# Fitting a nanobody to a charged site on arsenate reductase

The site on this alphaproteobacterial arsenate reductase posed a problem of charge. Arginines and lysines lay among small polar side chains and a couple of aspartates, so a binder had to pair with positive groups, supply hydrogen bonds and cope with nearby acids.

Target sequence: MVLYGLKTCDTCRKALKALNADFVDVRADGVPQEVLAEAQAHFGDRLLNTRSTTWREMDEAARQGAPLDLIAAHPTLMKRPLIVDGDQMYLGWDKATQAALGA

Starting nanobody (VHH): DVQLVESGGGLVNPGGSLRLSCAASGRTSSIISSGWFRQAPGKEREFVVAIMNDGVTEDAVSLEGRFTISRDNAKNTVYLQINSLRPEDTAVYYCASRTTPTDYDVEYEGYYEYWGQGTLVTVSS

Residues are numbered sequentially along each chain, not by an antibody scheme. All structures and binding effects here came from evaluating computer models, and none was measured. Each variant was built on and compared with the reference, the best design up to that point.

## 1. Positions 56, 58 and 107

The first variant had glycine in place of Val56 and histidine in place of Glu58, both in CDR2, plus glutamine in place of Glu107 in CDR3. The valine had packed against target Lys7, and both glutamates had formed salt bridges with target Arg27.

These substitutions likely disfavored complex formation, and the starting design remained the reference. No reliable pose emerged. Removing two partners of one arginine may have been costly, but the substitutions could not be judged separately.

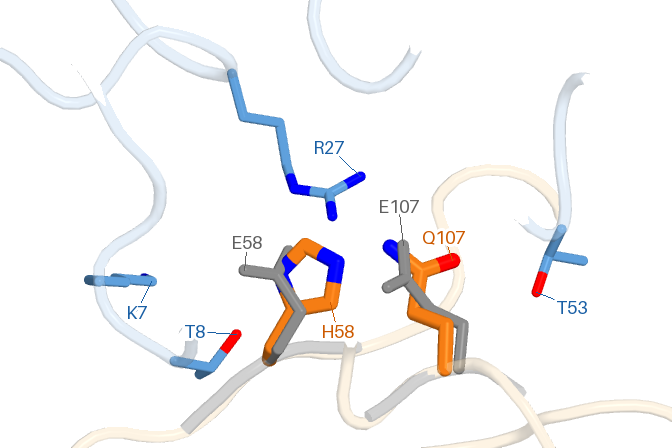
His58 and Gln107 overlaid on the reference pose near target Lys7, Thr8, Arg27 and Thr53, with old side chains gray, new ones orange and target residues blue. Dashes in these pictures mark polar contacts in a single prediction; the text goes by what most predictions agree on, which may be fewer bonds.

## 2. Positions 104 and 108

In CDR3, threonine went in place of Tyr104 and phenylalanine in place of Tyr108. The tyrosines had rested against target Arg51 and Arg56, respectively.

With both applied, binding was presumably reduced, and the reference stood. The model could not place this variant with confidence, so contacts offered no explanation.

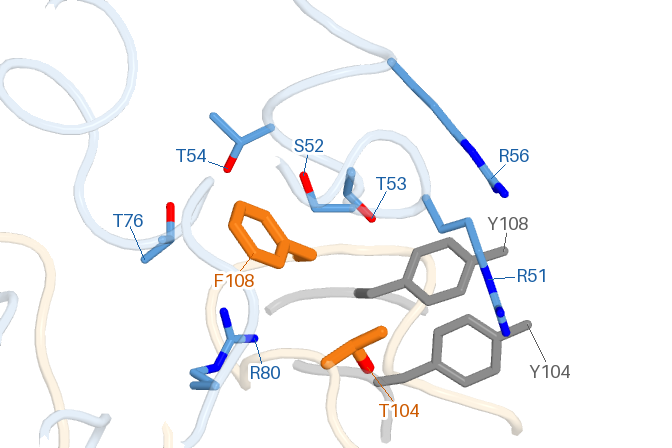
Thr104 and Phe108 with target Arg51, Thr53, Arg56 and Arg80.

## 3. Positions 104, 107 and 110

This CDR3 variant carried glutamate in place of Tyr104, and glutamine in place of both Glu107 and Gly110. Tyr104 had packed on target Arg51, Glu107 had paired with target Arg27 and touched Thr53, and Gly110 had lacked a steady contact.

The trio was worth a look, because it improved predicted binding, and it became the reference. Glu104 hydrogen-bonded to target Thr53, Gln110 packed on that threonine, and Gln107 lay against target Arg27. Binder Thr102 gained a backbone-to-backbone hydrogen bond with target Asp10. Together these may have outweighed the losses, which included the salt bridge from binder Asp105 to target Arg80.

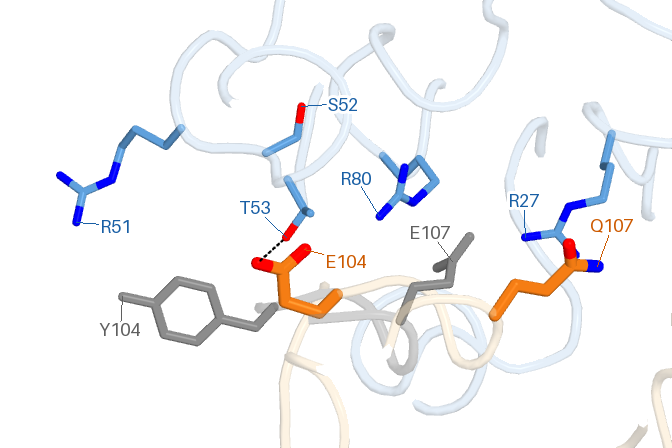
Glu104 and Gln107 with target Arg27, Arg51, Thr53 and Arg80.

## 4. Positions 52 and 103

Leucine went in place of Met52 in CDR2, and proline in place of Asp103 in CDR3. The methionine had packed on target Thr8 and Arg13, while the aspartate had touched target Cys9 and hydrogen-bonded to Thr11 and Arg80.

The pair likely disfavored complex formation and was dropped. Leu52 kept both contacts, but Pro103 hardly reached its neighbors. Proline has neither a polar side chain nor a backbone NH, and new salt bridges elsewhere apparently did not compensate.

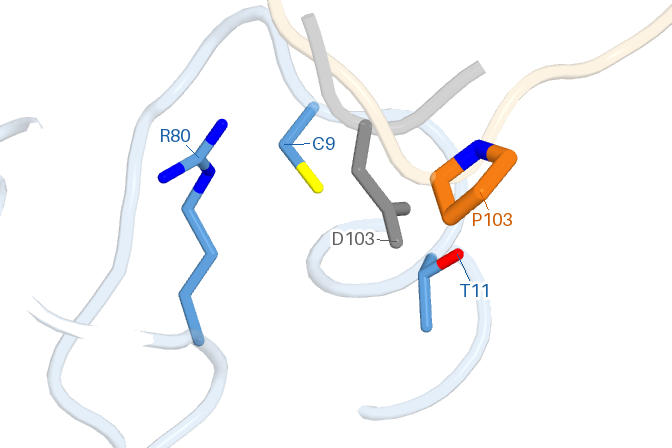
Pro103 with target Cys9, Thr11 and Arg80.

## 5. Positions 102 and 106

Two CDR3 residues shrank, with serine in place of Thr102 and alanine in place of Val106. The threonine had hydrogen-bonded to target Asp10 through the backbone, and the valine had packed on target Thr8.

With these applied, binding was presumably enhanced, and both were carried forward. Ser102 preserved the bonds, while Ala106 kept the packing and added a backbone-to-backbone hydrogen bond with target Thr8. Smaller side chains may have let the main chains settle together, although neither substitution was tested alone.

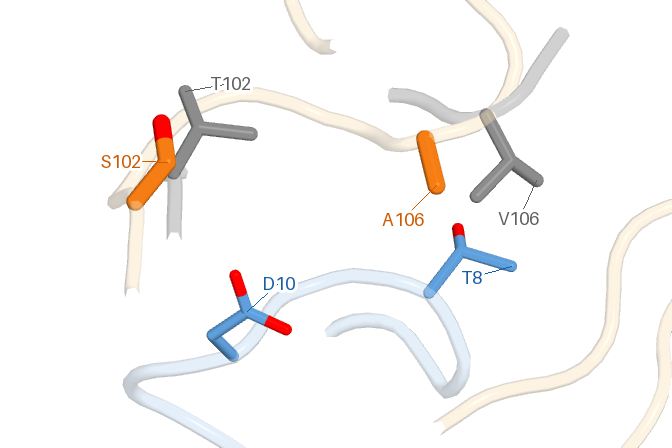
Ser102 and Ala106 with target Thr8 and Asp10.

## 6. Position 52

Leucine in place of Met52 was next tried alone. In this reference, the methionine packed on target Thr8.

The substitution was instructive, because it greatly impaired predicted binding, so methionine stayed. Leu52 packed on target Arg13 instead, binder Val56 left target Lys7, and binder Glu58 lost its salt bridge to target Arg27. A branched side chain probably fitted less well than flexible methionine, disturbing the rest of CDR2.

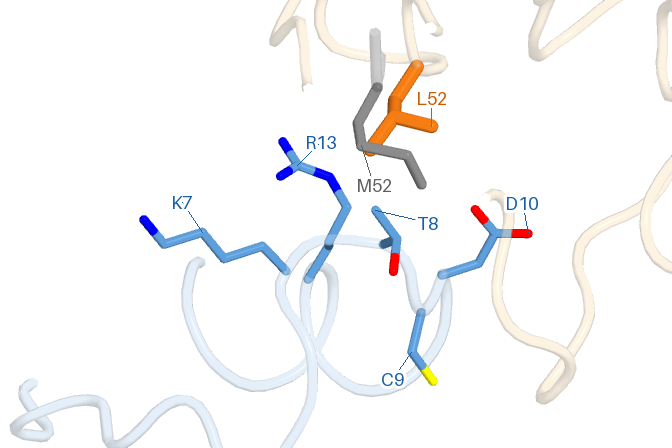
Leu52 with target Thr8, Asp10 and Arg13.

## 7. Positions 52 and 111

Phenylalanine went in place of Met52, the neighbor of target Thr8, and serine in place of Tyr111. That CDR3 tyrosine had both packed on and hydrogen-bonded to target Asp10.

The combination likely disfavored complex formation strongly and was discarded. Phe52 touched target Thr8 and Arg13, but Ser111 made no lasting contact. Serine was presumably too short to reach the aspartate, though the rigid ring at 52 may have shared the blame.

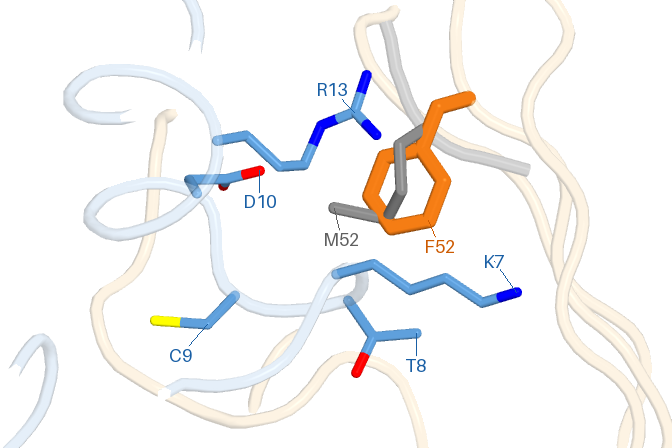
Phe52 with target Thr8, Asp10 and Arg13.

## 8. Position 58

The only substitution was histidine in place of Glu58. The glutamate had packed on target Thr8 and paired with Arg27, while sitting near the like-charged target Asp25.

With histidine applied, binding was presumably much reduced, and the reference held. His58 still touched both partners and hydrogen-bonded to the arginine, but the salt bridge was gone. That charge pair seemed to be worth more than relief from the neighboring acid.

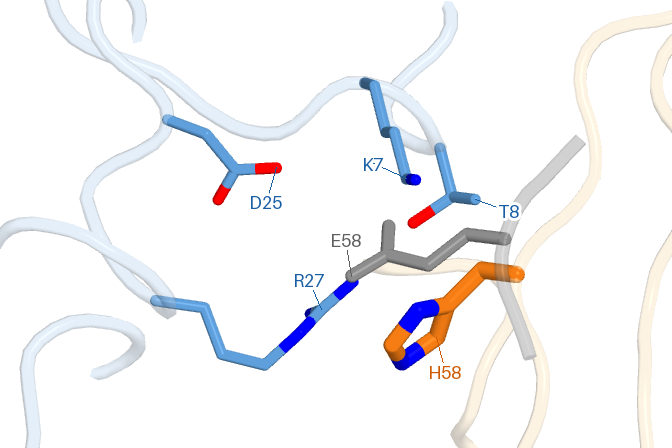
His58 with target Lys7, Thr8, Asp25 and Arg27.

## 9. Positions 102, 108 and 111

This variant had glycine in place of Ser102, arginine in place of Tyr108 and asparagine in place of Tyr111. Ser102 and Tyr111 had bonded to target Asp10, while Tyr108 had packed on target Thr53 and hydrogen-bonded to Thr54.

The set impaired predicted binding and was not kept. Arg108 found a salt bridge with target Glu57, but Gly102 shifted its backbone bonds to target Thr11, and Asn111 only grazed target Thr53. Losing the bonds to Asp10 plausibly outweighed the new charge pair.

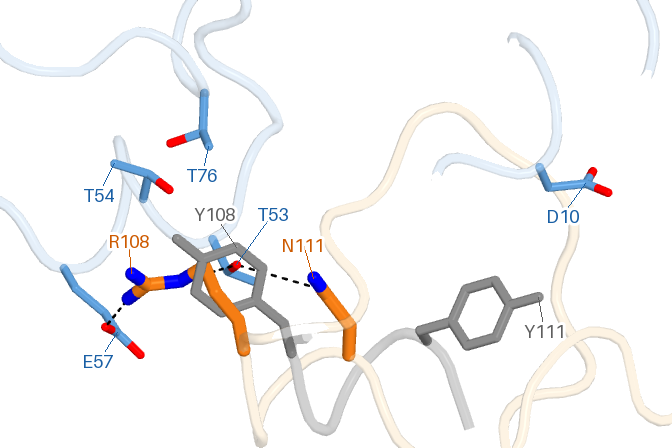
Arg108 and Asn111 with target Asp10, Thr53, Thr54 and Glu57.

## 10. Positions 106 and 110

Asparagine went in place of Ala106, and serine in place of Gln110. The alanine had packed and backbone-bonded against target Thr8, and the glutamine had packed on and hydrogen-bonded to target Thr53.

This pair likely disfavored complex formation heavily and was set aside. Without a trustworthy pose, crowding at 106 and lost reach at 110 remained guesses.

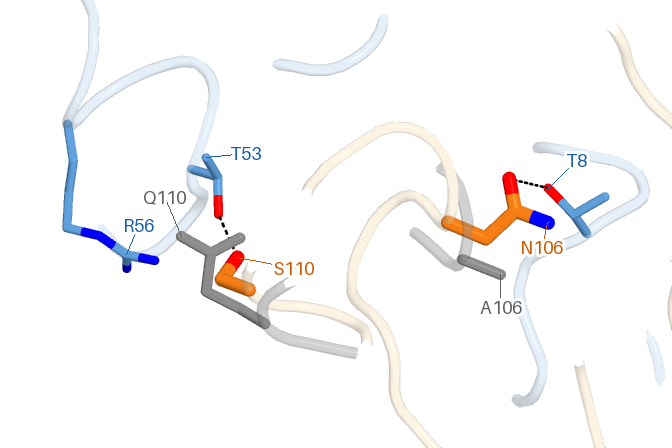
Asn106 and Ser110 with target Thr8, Thr53 and Arg56.

## 11. Position 98

Histidine went in place of Arg98, a CDR3 residue that had only brushed target Asp10.

With this applied, binding was presumably reduced, so arginine was retained. His98 was just as marginal a contact, and the small rearrangements in CDR2 did not clearly explain the result.

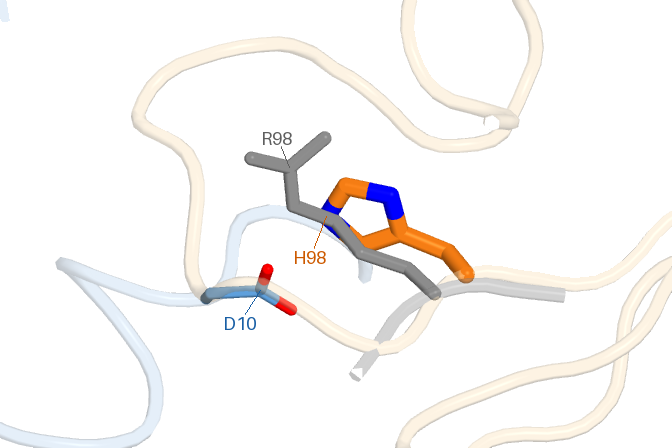
His98 with target Asp10.

## 12. Positions 57, 98 and 105

The variant combined isoleucine in place of Thr57 in CDR2, lysine in place of Arg98 and asparagine in place of Asp105. The first two had scarcely touched target Lys7 and Asp10, respectively. Asp105 had packed on target Leu6, hydrogen-bonded to Thr8 and formed a salt bridge with Arg27.

These substitutions severely impaired predicted binding and were dropped. No dependable pose was found. Neutralizing the well-connected Asp105 was a plausible cause, though not an isolated one.

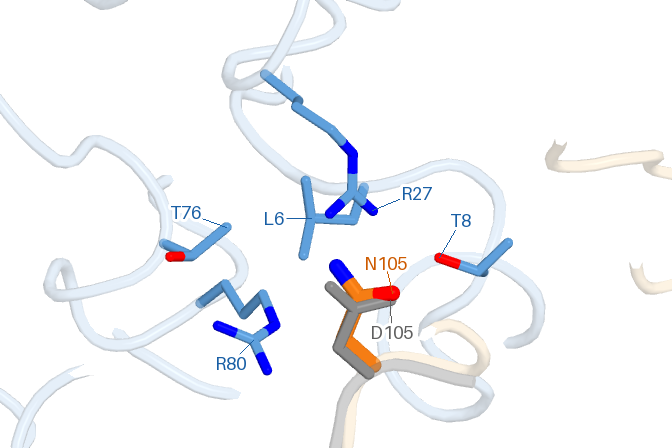
Asn105 overlaid on the reference pose near target Leu6, Thr8, Arg27 and Arg80.

## 13. Positions 98, 105 and 108

Lysine again went in place of Arg98, now with glutamate in place of Asp105 and alanine in place of Tyr108. The old residues had, in turn, skimmed target Asp10, engaged target Leu6, Thr8 and Arg27, and contacted target Thr53 and Thr54.

The trio likely disfavored complex formation, leaving the reference unchanged. Lys98 paired with target Asp10, while Ala108 made little contact. Glu105 kept the salt bridge, but both it and binder Ala106 lost their hydrogen bonds to target Thr8, suggesting that the acid's length mattered too.

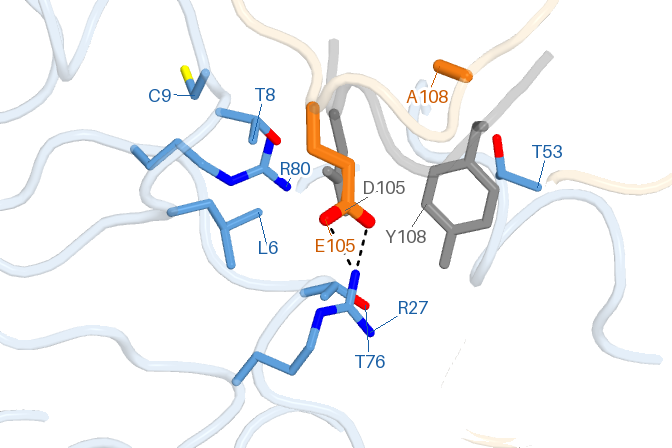
Glu105 and Ala108 with target Leu6, Thr8, Arg27 and Thr53.

## 14. Positions 32, 102 and 106

Glutamate went in place of Ile32 in CDR1, phenylalanine in place of Ser102 and valine in place of Ala106. The isoleucine had lightly touched target Asp10, and the others had made backbone bonds to target Asp10 and Thr8.

With all three applied, binding was presumably reduced, and none was kept. The backbone bonds survived the larger side chains. Glu32 paired with target Lys14 but sat near target Asp10, and binder Val56 lost its packing. Either repulsion or added bulk could have been responsible.

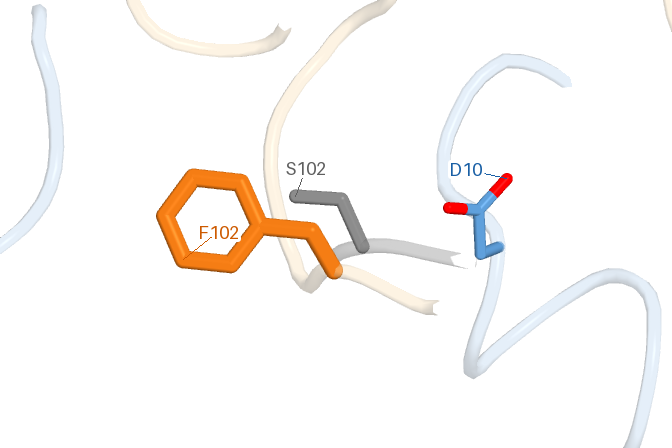
Phe102 with target Asp10.

## 15. Positions 54 and 105

Asparagine went in place of Asp54 in CDR2, and phenylalanine in place of Asp105. These aspartates had formed salt bridges with target Arg13 and Arg27, respectively.

The pair was worth examining, because it sharply impaired predicted binding, and the reference stood. The pose was uncertain, but removing two acids facing arginines offered a reasonable explanation.

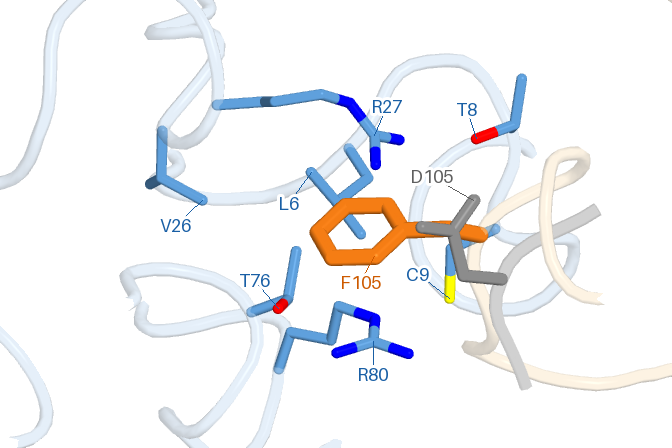
Phe105 overlaid on the reference pose near target Leu6, Thr8, Arg27 and Arg80.

## 16. Positions 58 and 107

Histidine in place of Glu58 returned, with glutamate in place of Gln107. Glu58 had paired with target Arg27, and Gln107 had packed against it.

The exchange likely disfavored complex formation and was not adopted. His58 hydrogen-bonded to the arginine, and Glu107 formed a salt bridge with it. The predicted loss was milder than with His58 alone, suggesting that the relocated acid partly compensated.

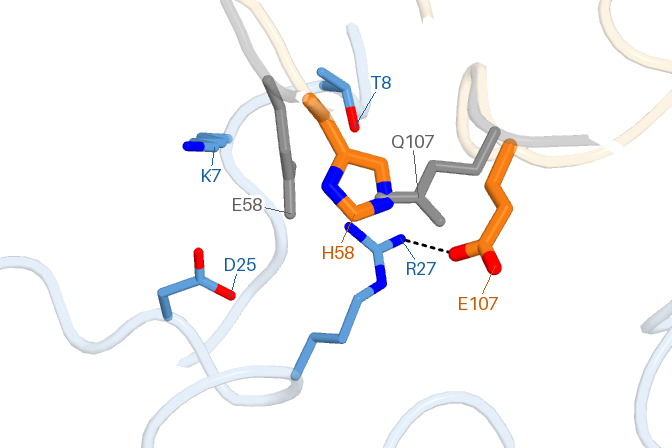
His58 and Glu107 with target Lys7, Thr8, Asp25 and Arg27.

## 17. Position 108

Aspartate went in place of Tyr108, which had packed on target Thr53 and hydrogen-bonded to Thr54.

With aspartate applied, binding was presumably enhanced, and this variant became the reference. Asp108 both packed on and hydrogen-bonded to target Thr53, while binder Ser102 added backbone bonds to target Thr11. Binder Asp103 and Glu104 each lost a hydrogen bond. A short acid may have suited the threonine and the generally positive surroundings, though it made no salt bridge.

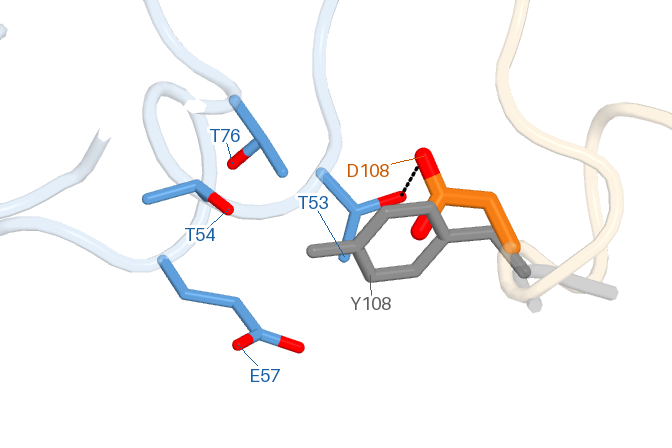
Asp108 with target Thr53, Thr54, Glu57 and Thr76.

## What the target asked of a binder

The best design came from variant 17, with a confidently modelled interface and far better predicted binding than the start. It carried Ser102, Glu104, Ala106, Gln107, Asp108 and Gln110, all in CDR3.

Final nanobody: DVQLVESGGGLVNPGGSLRLSCAASGRTSSIISSGWFRQAPGKEREFVVAIMNDGVTEDAVSLEGRFTISRDNAKNTVYLQINSLRPEDTAVYYCASRTTPSDEDAQDEQYYEYWGQGTLVTVSS

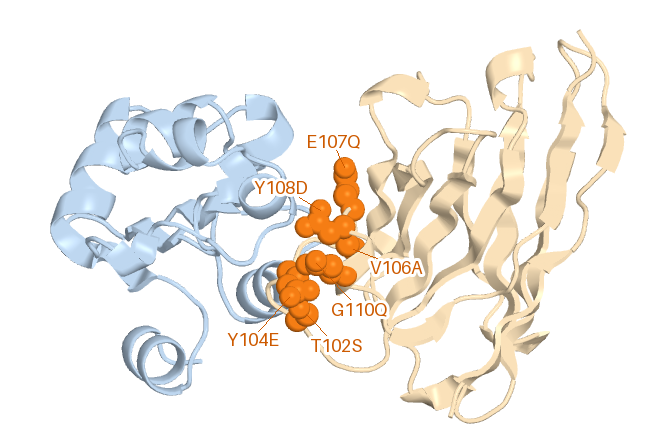
The final complex, with the target pale blue, the binder pale orange and side chains that differ from the start as orange spheres.

The predictions favored acids facing the target's arginines: binder Glu58 and Asp105 at Arg27, Asp54 at Arg13, and Asp103 at Arg51. They also favored small residues at binder positions 102 and 106, where the backbone bonded to target Thr8, Asp10 and Thr11. Flexible Met52 suited the surface by target Thr8, Tyr111 reached target Asp10, and Asp108 engaged target Thr53.

The clearest things to avoid, each tested alone, were leucine at binder position 52 and histidine at 58 or 98. Combined substitutions also cautioned against altering Asp105, shortening Tyr111, or placing proline at 103 or an acid at 32. A new salt bridge was not enough by itself, and the predictions generally preferred designs that preserved the network around target Thr8, Asp10 and Arg27.